The target is arsenate reductase from Polynucleobacter.

Target sequence: MKTYNILFLCTHNSGRSIIAEALASTQAKGKFTGYSAGSTPGDTVSPYAIEIAKEHGYDLSKLRSKSWDEYALPDAPHMDFIITVCDNAAGEECPYWPGNPAVAHWGFPDPSLVEGSEEKKRQAYKDVMVGLKKRIDILADLPDESLDSLNIKAIHSQV

Starting binder: QTEEEYYKEFFKLEDKLYKIYKEKPELDSLEIFMVYMEAIGMMDDGDYEEAKELLEEYIEEIQ

Here is the predicted structure of the unmutated complex.
């Protein structure tokens, strides 16, 4: 079975992309290795994202907010897929990964903007987790030959 | 209708599509993936009603 590297991008790398990293690494039975980064990292990882990663058995020592510059270094892992998870429709400035032909946008509302009880805030992160899990599961179920030829970015433009 | 309301409706449609996908292994998984990604792209573009209609029509076809 071929293993694929997926880089998930957000602006700050504290919530949505952290959850995606953990889910891709733990919920695809070794098909994916998830990574995450931000264009302007500076925030700590959200405690709600940490809870979700822990619940899925992810190694919490790997969780940190990081610059996407780390994945542009010569010895960085090659990324087979690059997926943004910011909310384009809400006008978020989603990072653009230069020179990569396999880019997709899997936008989610920013859960850190939700106000209210701890339960409501936690649920916002859970909603993102549930959506990401379904998308990752279906992607992981595709045959290797489909994944090898798949241009996720071009799918959006084919109608 | 607000963006938050559109996403809540879309998540419900995602859940329904996912359940059908898991219940009917005879369905073409690449076709399902491609339709699903098109709907996600519409949401990303702010074409919320179009995304909803695409998934509703597809779910009706395959369920």
């Amino acid at each position: 079975m071929k293993t694929y590297n997926i880089l998930f991008l957000c602006t700050h790398n504290s919530g949505r992309s952290i959850i995606a990293e953990a889910l891709a690494s733990t919920q695809a039975k070794g098909k994916f290795t998830g990574y995450s980064a931000g264009s302007t990292p500076g925030d700590t990882v959200s405690p709600y994202a940490i809870e979700i990663a822990k619940e899925h058995g992810y190694d919490l020592s790997k969780l940190r907010s990081k610059s996407w510059d780390e994945y542009a270094l010569p010895d960085a892992p090659h990324m087979d897929f690059i997926i943004t998870v910011c909310d384009n429709a809400a006008g978020e400035e989603c990072p653009y990964w230069p020179g990569n032909p396999a880019v997709a946008h899997w936008g989610f509302p920013d859960p850190s903007l939700v106000e209210g009880s701890e339960e409501k805030k936690r649920q916002a992160y859970k909603d993102v987790m549930v959506g990401l899990k379904k998308r990752i599961d279906i992607l992981a179920d595709l045959p290797d030959e489909s994944l090898d030829s798949l241009n996720i970015k071009a799918i959006h433009s084919q109608v | 209708q607000t963006e938050e309301e559109y996403y809540k409706e879309f998540f419900k449609l995602e859940d329904k599509l996912y359940k059908i996908y898991k219940e009917k292994p005879e369905l073409d998984s690449l076709e399902i993936f491609m339709v699903y990604m098109e709907a996600i792209g519409m949401m990303d573009d702010g074409d919320y009603e179009e995304a909803k209609e695409l998934l509703e029509e597809y779910i009706e076809e395959i369920q």

All structures and effects on binding described here are computed predictions, not measurements.

The first variant makes four changes to the binder: Y7W, S29P, I40V and D44N. In the starting design, Y7 on the first helix rests against the target's P109. On the second helix, S29 grazes the target's L142, and I40 lies against its W106 and R135. The binder's D44 touches the target's H105 and hydrogen-bonds to the backbone of its G107, while its own main chain pairs with that of the target's A89.

Together, these changes are predicted to outperform the starting design, and the variant becomes the working design. The broader ring of W7 covers the target's G107, F108 and P109, and P29 settles against its L142. V40 keeps both neighbors of the isoleucine. N44 retains the bonds to the target's A89 and G107 and adds one to the backbone of H105, plausibly because an amide can donate hydrogen bonds as well as accept them. Elsewhere, the binder's F33 reaches the target's W106 and M37 reaches its R135, while Y48 draws back from its A89. Since the four changes arrive together, this variant cannot show which matters most.

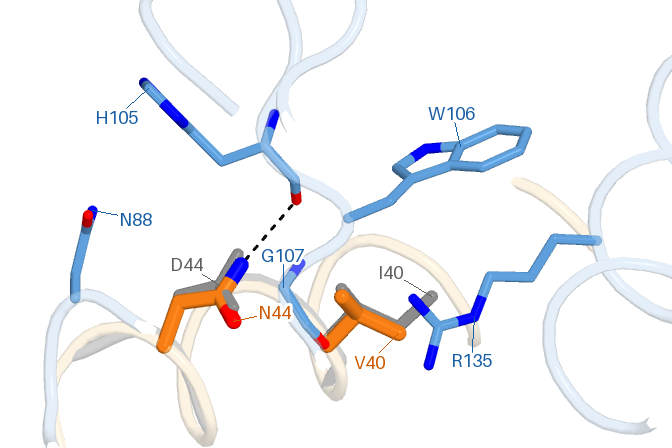
The binder's D44N and I40V beside target residues N88, H105, W106, G107 and R135, with old side chains in gray, new ones in orange and the target's residues in blue. Only one of the repeated predictions is pictured each time, with dashes for its possible hydrogen bonds; the text goes by what most predictions agree on, which may be fewer bonds.

The next change is Y18K, on the binder's first helix. The tyrosine lies across K134, D137 and I138 of a target helix and hydrogen-bonds to D137. The predicted consequence for complex formation is a large loss, and Y18 stays. The variant cannot be placed on the target with confidence, so its contacts are unknown. Lysine might in principle pair with the target's D137, but it lacks the flat ring that covers I138 and would bring a positive charge near K134. The likely lesson is that this spot needs both a broad surface and a polar tip.

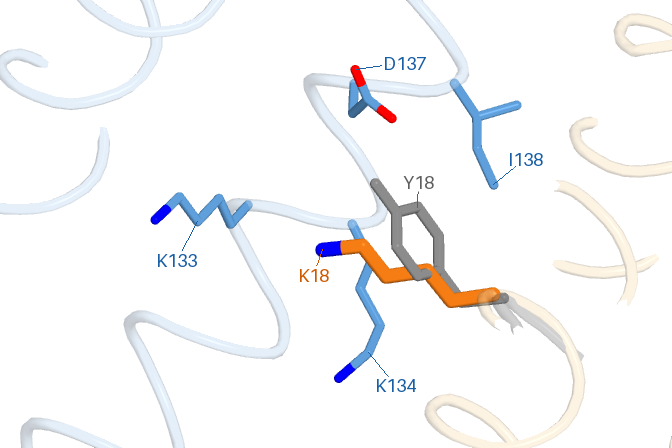
Y18K, with the variant laid onto the earlier design's pose, near target residues K133, K134, D137 and I138.

About one turn back along the same helix, D15E lengthens an acidic side chain by one carbon. The binder's D15 forms a salt bridge with the target's K134. Binding is predicted to worsen, and the aspartate is retained. E15 still makes the salt bridge and also leans against the lysine, so the contacts do not explain the decline. One possibility is that the shorter side chain already spans the gap and the longer one has more freedom to lose on binding.

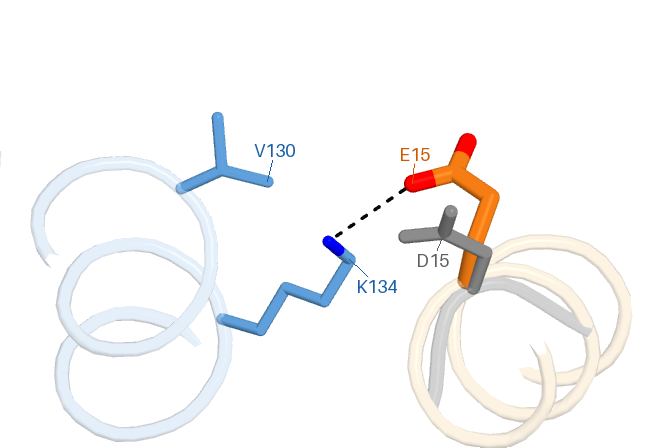
D15E with the target's V130 and K134.

Y36L replaces a ring on the binder's second helix that lies against the target's R135 and I138. This variant and the working design are predicted to bind about equally well, and Y36 remains. The leucine only brushes those two target residues, while the binder's I32 comes into contact with I138. That neighbor may make up for some of the lost surface, or the ring may contribute little to begin with.

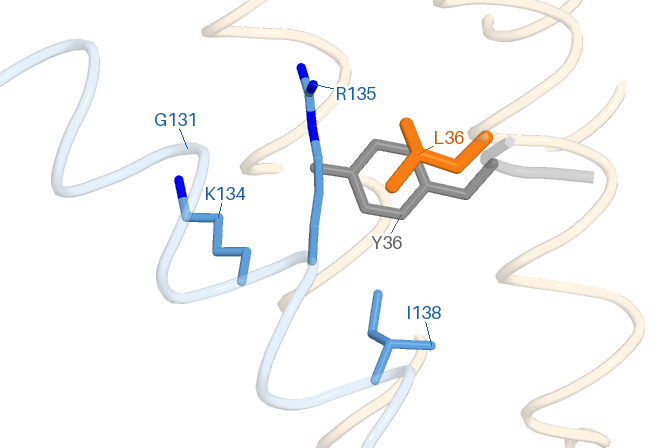
Y36L among target residues G131, K134, R135 and I138.

The following variant combines D15N, Y21F, P29S and Y48N. The binder's D15 pairs with the target's K134, and Y21 sits against the target's I138 and D141, hydrogen-bonding to the latter. P29 rests on the target's L142, and Y48, on the third helix, just reaches its A89. The set is predicted to underperform the working design by a wide margin, and none of it is kept.

N15 makes a neutral hydrogen bond to the target's K134 in place of the salt bridge. F21 keeps the ring contacts but has no hydroxyl to offer the target's D141. S29 only skims the target's D141, L142 and P143, and N48 has no lasting partner. A new contact between the binder's L30 and the target's L150 evidently does not compensate. Weakening two polar links along the same target helix is a plausible cause, though the loss cannot be assigned to any one change.

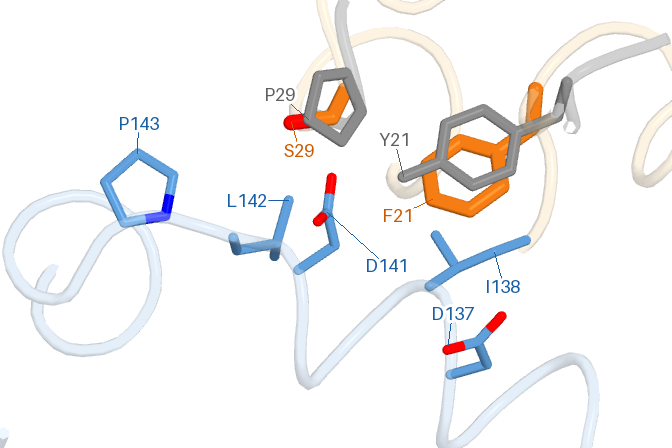
Y21F and P29S near the target's D137, I138, D141, L142 and P143.

Another variant brings together E3I, F33K, M37F and G46W. The binder's E3 sits near the like-charged D87 of the target. F33 is surrounded by the target's W106, I138, L139, L142 and L150, and M37 touches its W106 and R135. G46, in a binder loop, lies at the edge of contact with the target's A89.

The modelled effect on complex formation is a severe loss, so the working design stands. No reliable arrangement of the two proteins emerges. F33K is a natural suspect, because it would put a charge in a hydrophobic pocket, but the new rings at positions 37 and 46 could also crowd the interface.

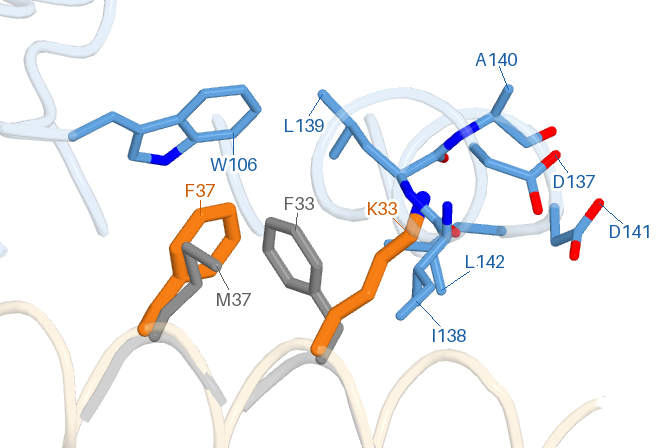
F33K and M37F, with the variant laid onto the earlier design's pose, beside target residues W106, D137, I138, L139, A140, D141 and L142.

L30F enlarges a side chain near the start of the binder's second helix, where the leucine touches the target's L142. Predicted binding holds at about the same level, and L30 is kept. The phenylalanine retains that contact and extends to the target's S146 and L150. There appears to be room for a ring at this margin of the hydrophobic patch, but covering more of it brings no clear benefit.

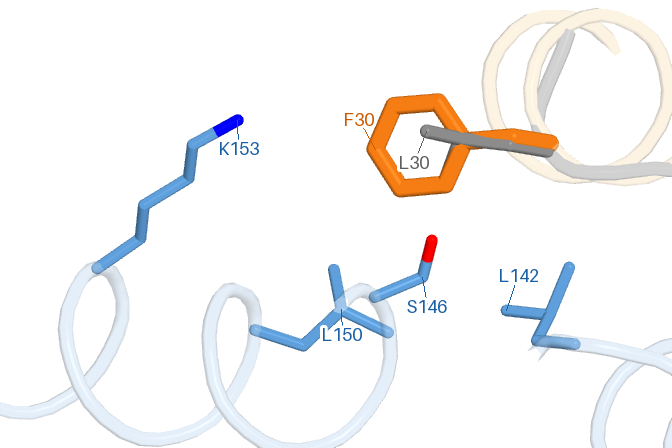
L30F with target residues L142, S146, L150 and K153.

Next come E14D, Y18E, I32Q and F33Q in a single variant. The binder's E14 forms a salt bridge with the target's R135, and Y18 spans the target's K134, D137 and I138. I32 makes glancing contact with that same I138, while F33 fills the pocket between the target's W106, I138, L139, L142 and L150.

This variant is expected to bind far more weakly than the working design and is set aside. Its position on the target is too uncertain for contacts to be read. Two extensively packed rings are replaced by polar side chains, one of them an acid that would face the target's D137, and the partner of its R135 is shortened. Any of these could contribute. The result agrees with the earlier variants at positions 18 and 33 without isolating either.

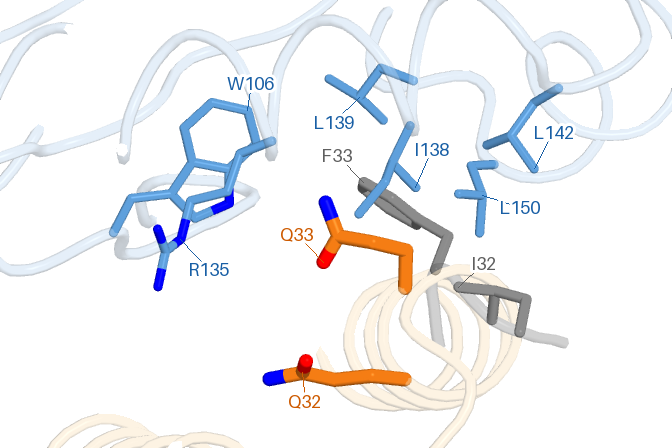
F33Q and I32Q near the target's W106, R135, I138, L139, L142 and L150.

F11L exchanges one hydrophobic side chain for a smaller one on the binder's first helix. In the working design, F11 lies against the target's F108 and D127. The variant is predicted to fall far short of the working design, so F11 stays. Leucine makes no persistent contact with the target, and the binder's M37 also loses touch with the target's R135. Hydrophobic character alone seems insufficient here: the position probably needs the reach and flat face of a ring to meet the target's F108.

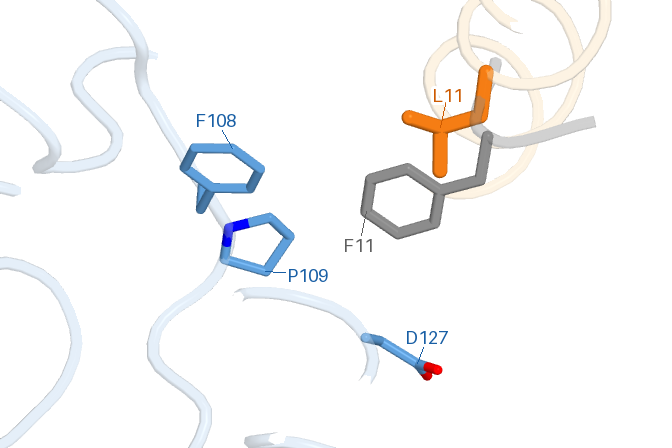
F11L with the target's F108, P109 and D127.

I32K puts a charge on the binder's second helix, where the isoleucine only grazes the target's I138. The computed result for complex formation is no appreciable difference, and I32 is retained. The lysine finds no regular partner on the target. The binder's Y36 gains a hydrogen bond to the target's R135, while Y21 loses its bond to D141, and P29 and L30 lose contact with the target's L142. Position 32 is probably peripheral enough to leave a charge in water, and the small rearrangements either balance out or matter little.

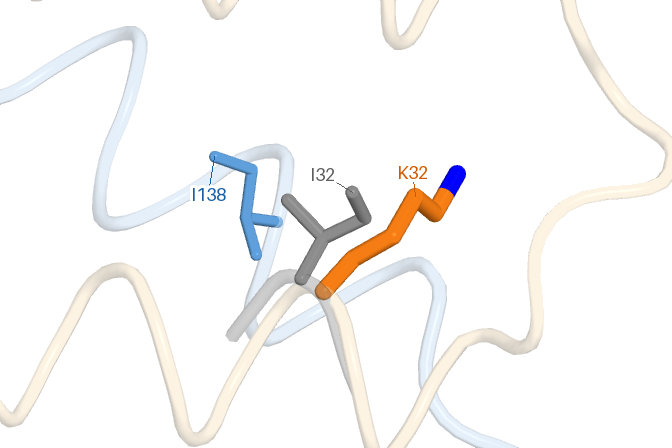
I32K beside the target's I138.

W7Y restores the binder's original residue at a position where tryptophan covers the target's G107, F108 and P109. Binding is predicted to hold, and the working design keeps W7. Tyrosine touches only P109 of the three. Either ring appears adequate against this target loop, which suggests that the first variant owed its gain mainly to one or more of S29P, I40V and D44N.

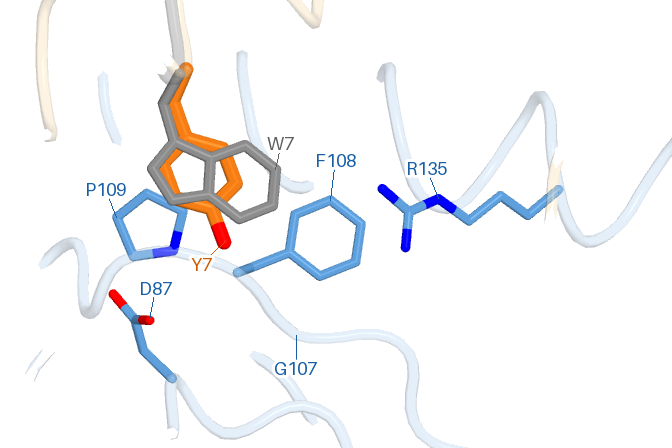
W7Y with target residues D87, G107, F108, P109 and R135.

K22R swaps one basic side chain for another on the binder's first helix, where the lysine forms a salt bridge with the target's D137. The two designs are predicted to bind about the same, and K22 remains. The arginine sits only loosely near the target's D137 and D141. This particular salt bridge may be worth little, or a positive charge near the two acids may be enough without close pairing.

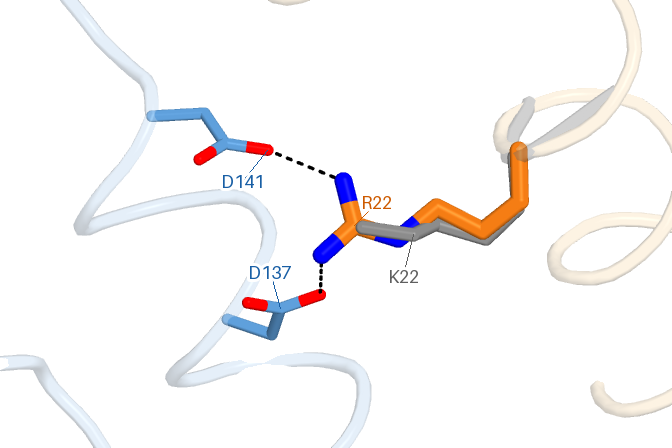
K22R near the target's D137 and D141.

V40Y introduces a ring on the binder's second helix, where valine nestles against the target's W106 and R135. In the prediction, the variant greatly underperforms the working design, and V40 is kept. No dependable model of the complex results. Isoleucine and valine both fit this site, so the likeliest explanation is that tyrosine is too large and keeps the helix from seating against the target.

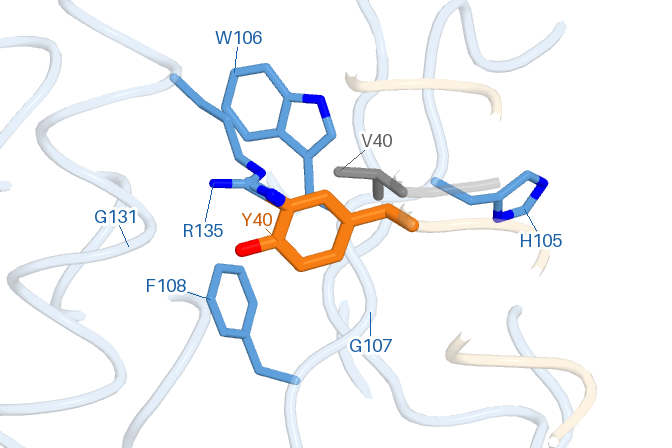
V40Y among target residues H105, W106, G107, F108, G131 and R135.

E3R reverses a charge near the binder's N-terminus, where the glutamate lies close to the target's D87. The predicted consequence for complex formation is a gain, and this variant becomes the working design. R3 forms a salt bridge with the target's D87 and rests against its A90. Because the change is made alone, the gain can be credited to it, most likely through the replacement of a repulsion with an attraction.

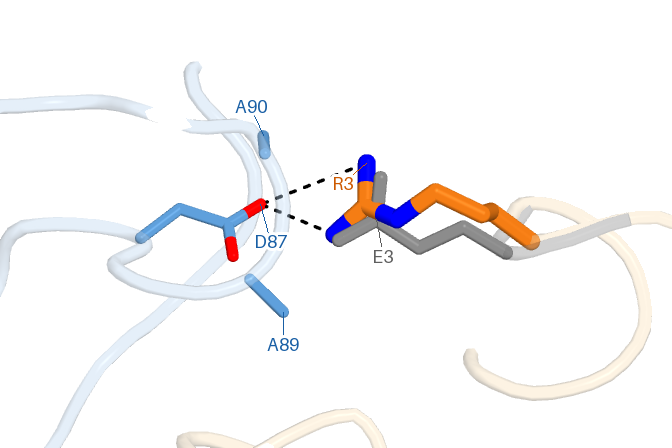
E3R with the target's D87, A89 and A90.

L54V shortens a side chain on the binder's third helix that has no sustained contact with the target. Predicted binding is essentially unchanged, and L54 stays. Valine does not engage the target either. Any effect would have to pass through the binder's own fold, which seems to tolerate the smaller residue.

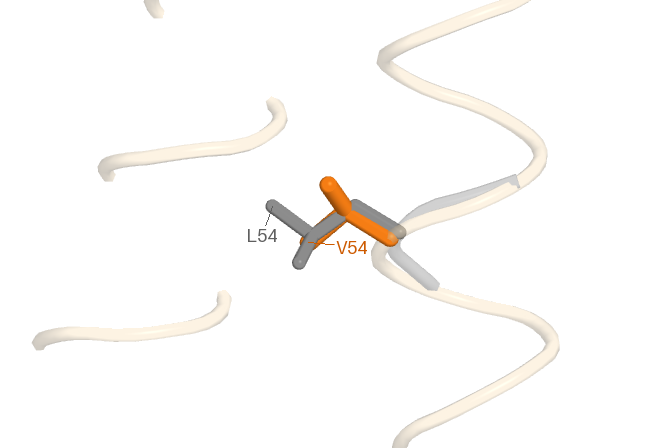
L54V, with no target residue close enough to be drawn.

D47K reverses a charge in the loop between the binder's second and third helices, where the aspartate has no steady partner on the target. The variant is expected to bind about as well as the working design, which keeps D47. The lysine also stays clear of the target. Unlike position 3, this site apparently has no target charge near enough for the reversal to matter.

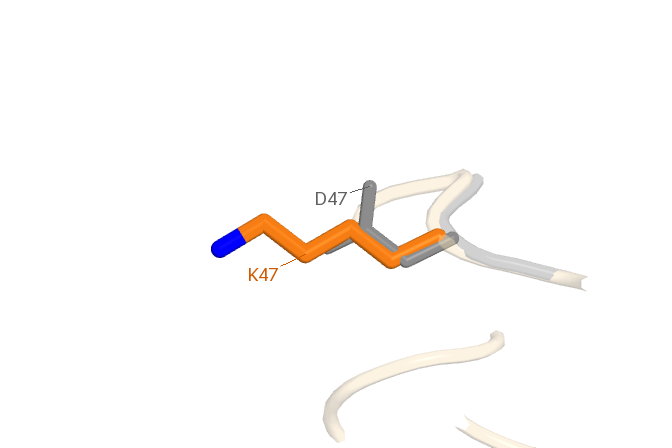
D47K, with no target residue near enough to appear.

In the same binder loop, G46K adds a side chain where glycine lies just within reach of the target's A89. The variant is predicted to do far worse than the working design, and G46 is retained. K46 presses against the target's A89, and contacts shift across the interface. The binder's N44 trades its hydrogen bond to the backbone of the target's H105 for one to the side chain. W7 loses the target's F108 and V40 loses its R135, while P29 picks up its D141. Glycine may permit a turn that other residues strain, or any sizable side chain here may nudge the binder out of place. Both readings fit the earlier variant containing G46W, although that one carried other changes.

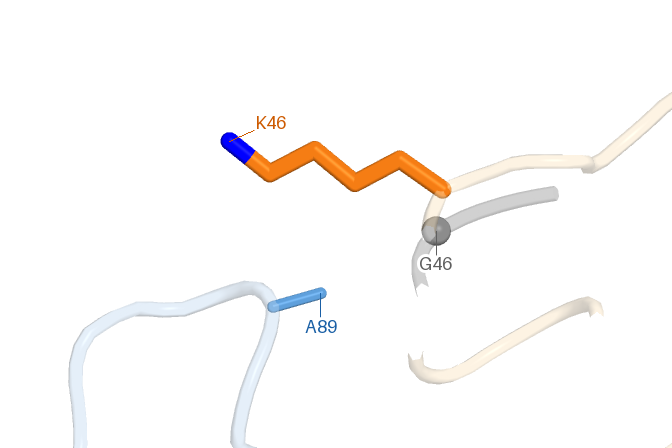
G46K next to the target's A89.

The best design overall is the one that carries E3R on top of Y7W, S29P, I40V and D44N. It is predicted to bind far better than the starting design, and its interface is modelled with confidence.

Final binder: QTREEYWKEFFKLEDKLYKIYKEKPELDPLEIFMVYMEAVGMMNDGDYEEAKELLEEYIEEIQ

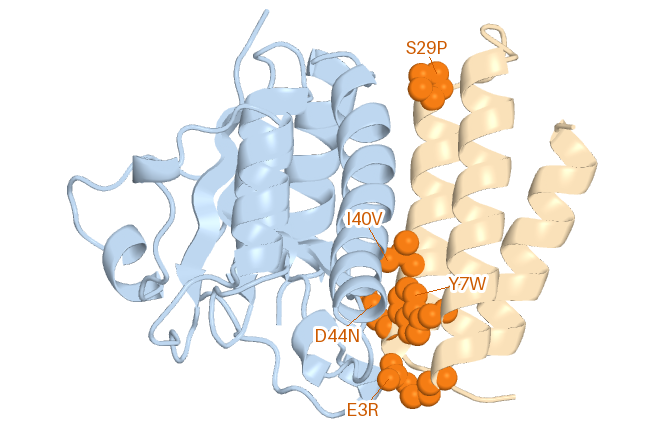
The whole final complex, with the target in pale blue, the binder in pale orange and the side chains that differ from the start as orange spheres.

For this target, the predictions favor a binder that presents aromatic rings at a few specific places along two helices. The clearest cases are F11 against the target's F108, and Y18 across its K134, D137 and I138. F33 occupies the hydrophobic pocket formed by the target's W106, I138, L139, L142 and L150, and also appears important, though it was changed only in combination. Beside it, the binder's M37 covers the target's W106 and R135, and position 40 suits a compact aliphatic residue such as valine.

Around this core, the predictions favor complementary polar groups: arginine at binder position 3 for the target's D87, and aspartate rather than glutamate at 15 for its K134. The best design also pairs E14 with the target's R135, Y21 with its D141, and N44 with the backbone of its A89, H105 and G107, although their separate contributions are untested. Binder positions 7, 22, 30, 32, 36, 47 and 54 each accept the alternative tried, with no clear predicted gain. The changes to avoid are removing the rings at 11, 18 or 33, adding bulk at 40, replacing the glycine at 46 with a large residue, and placing an acid opposite the target's D87.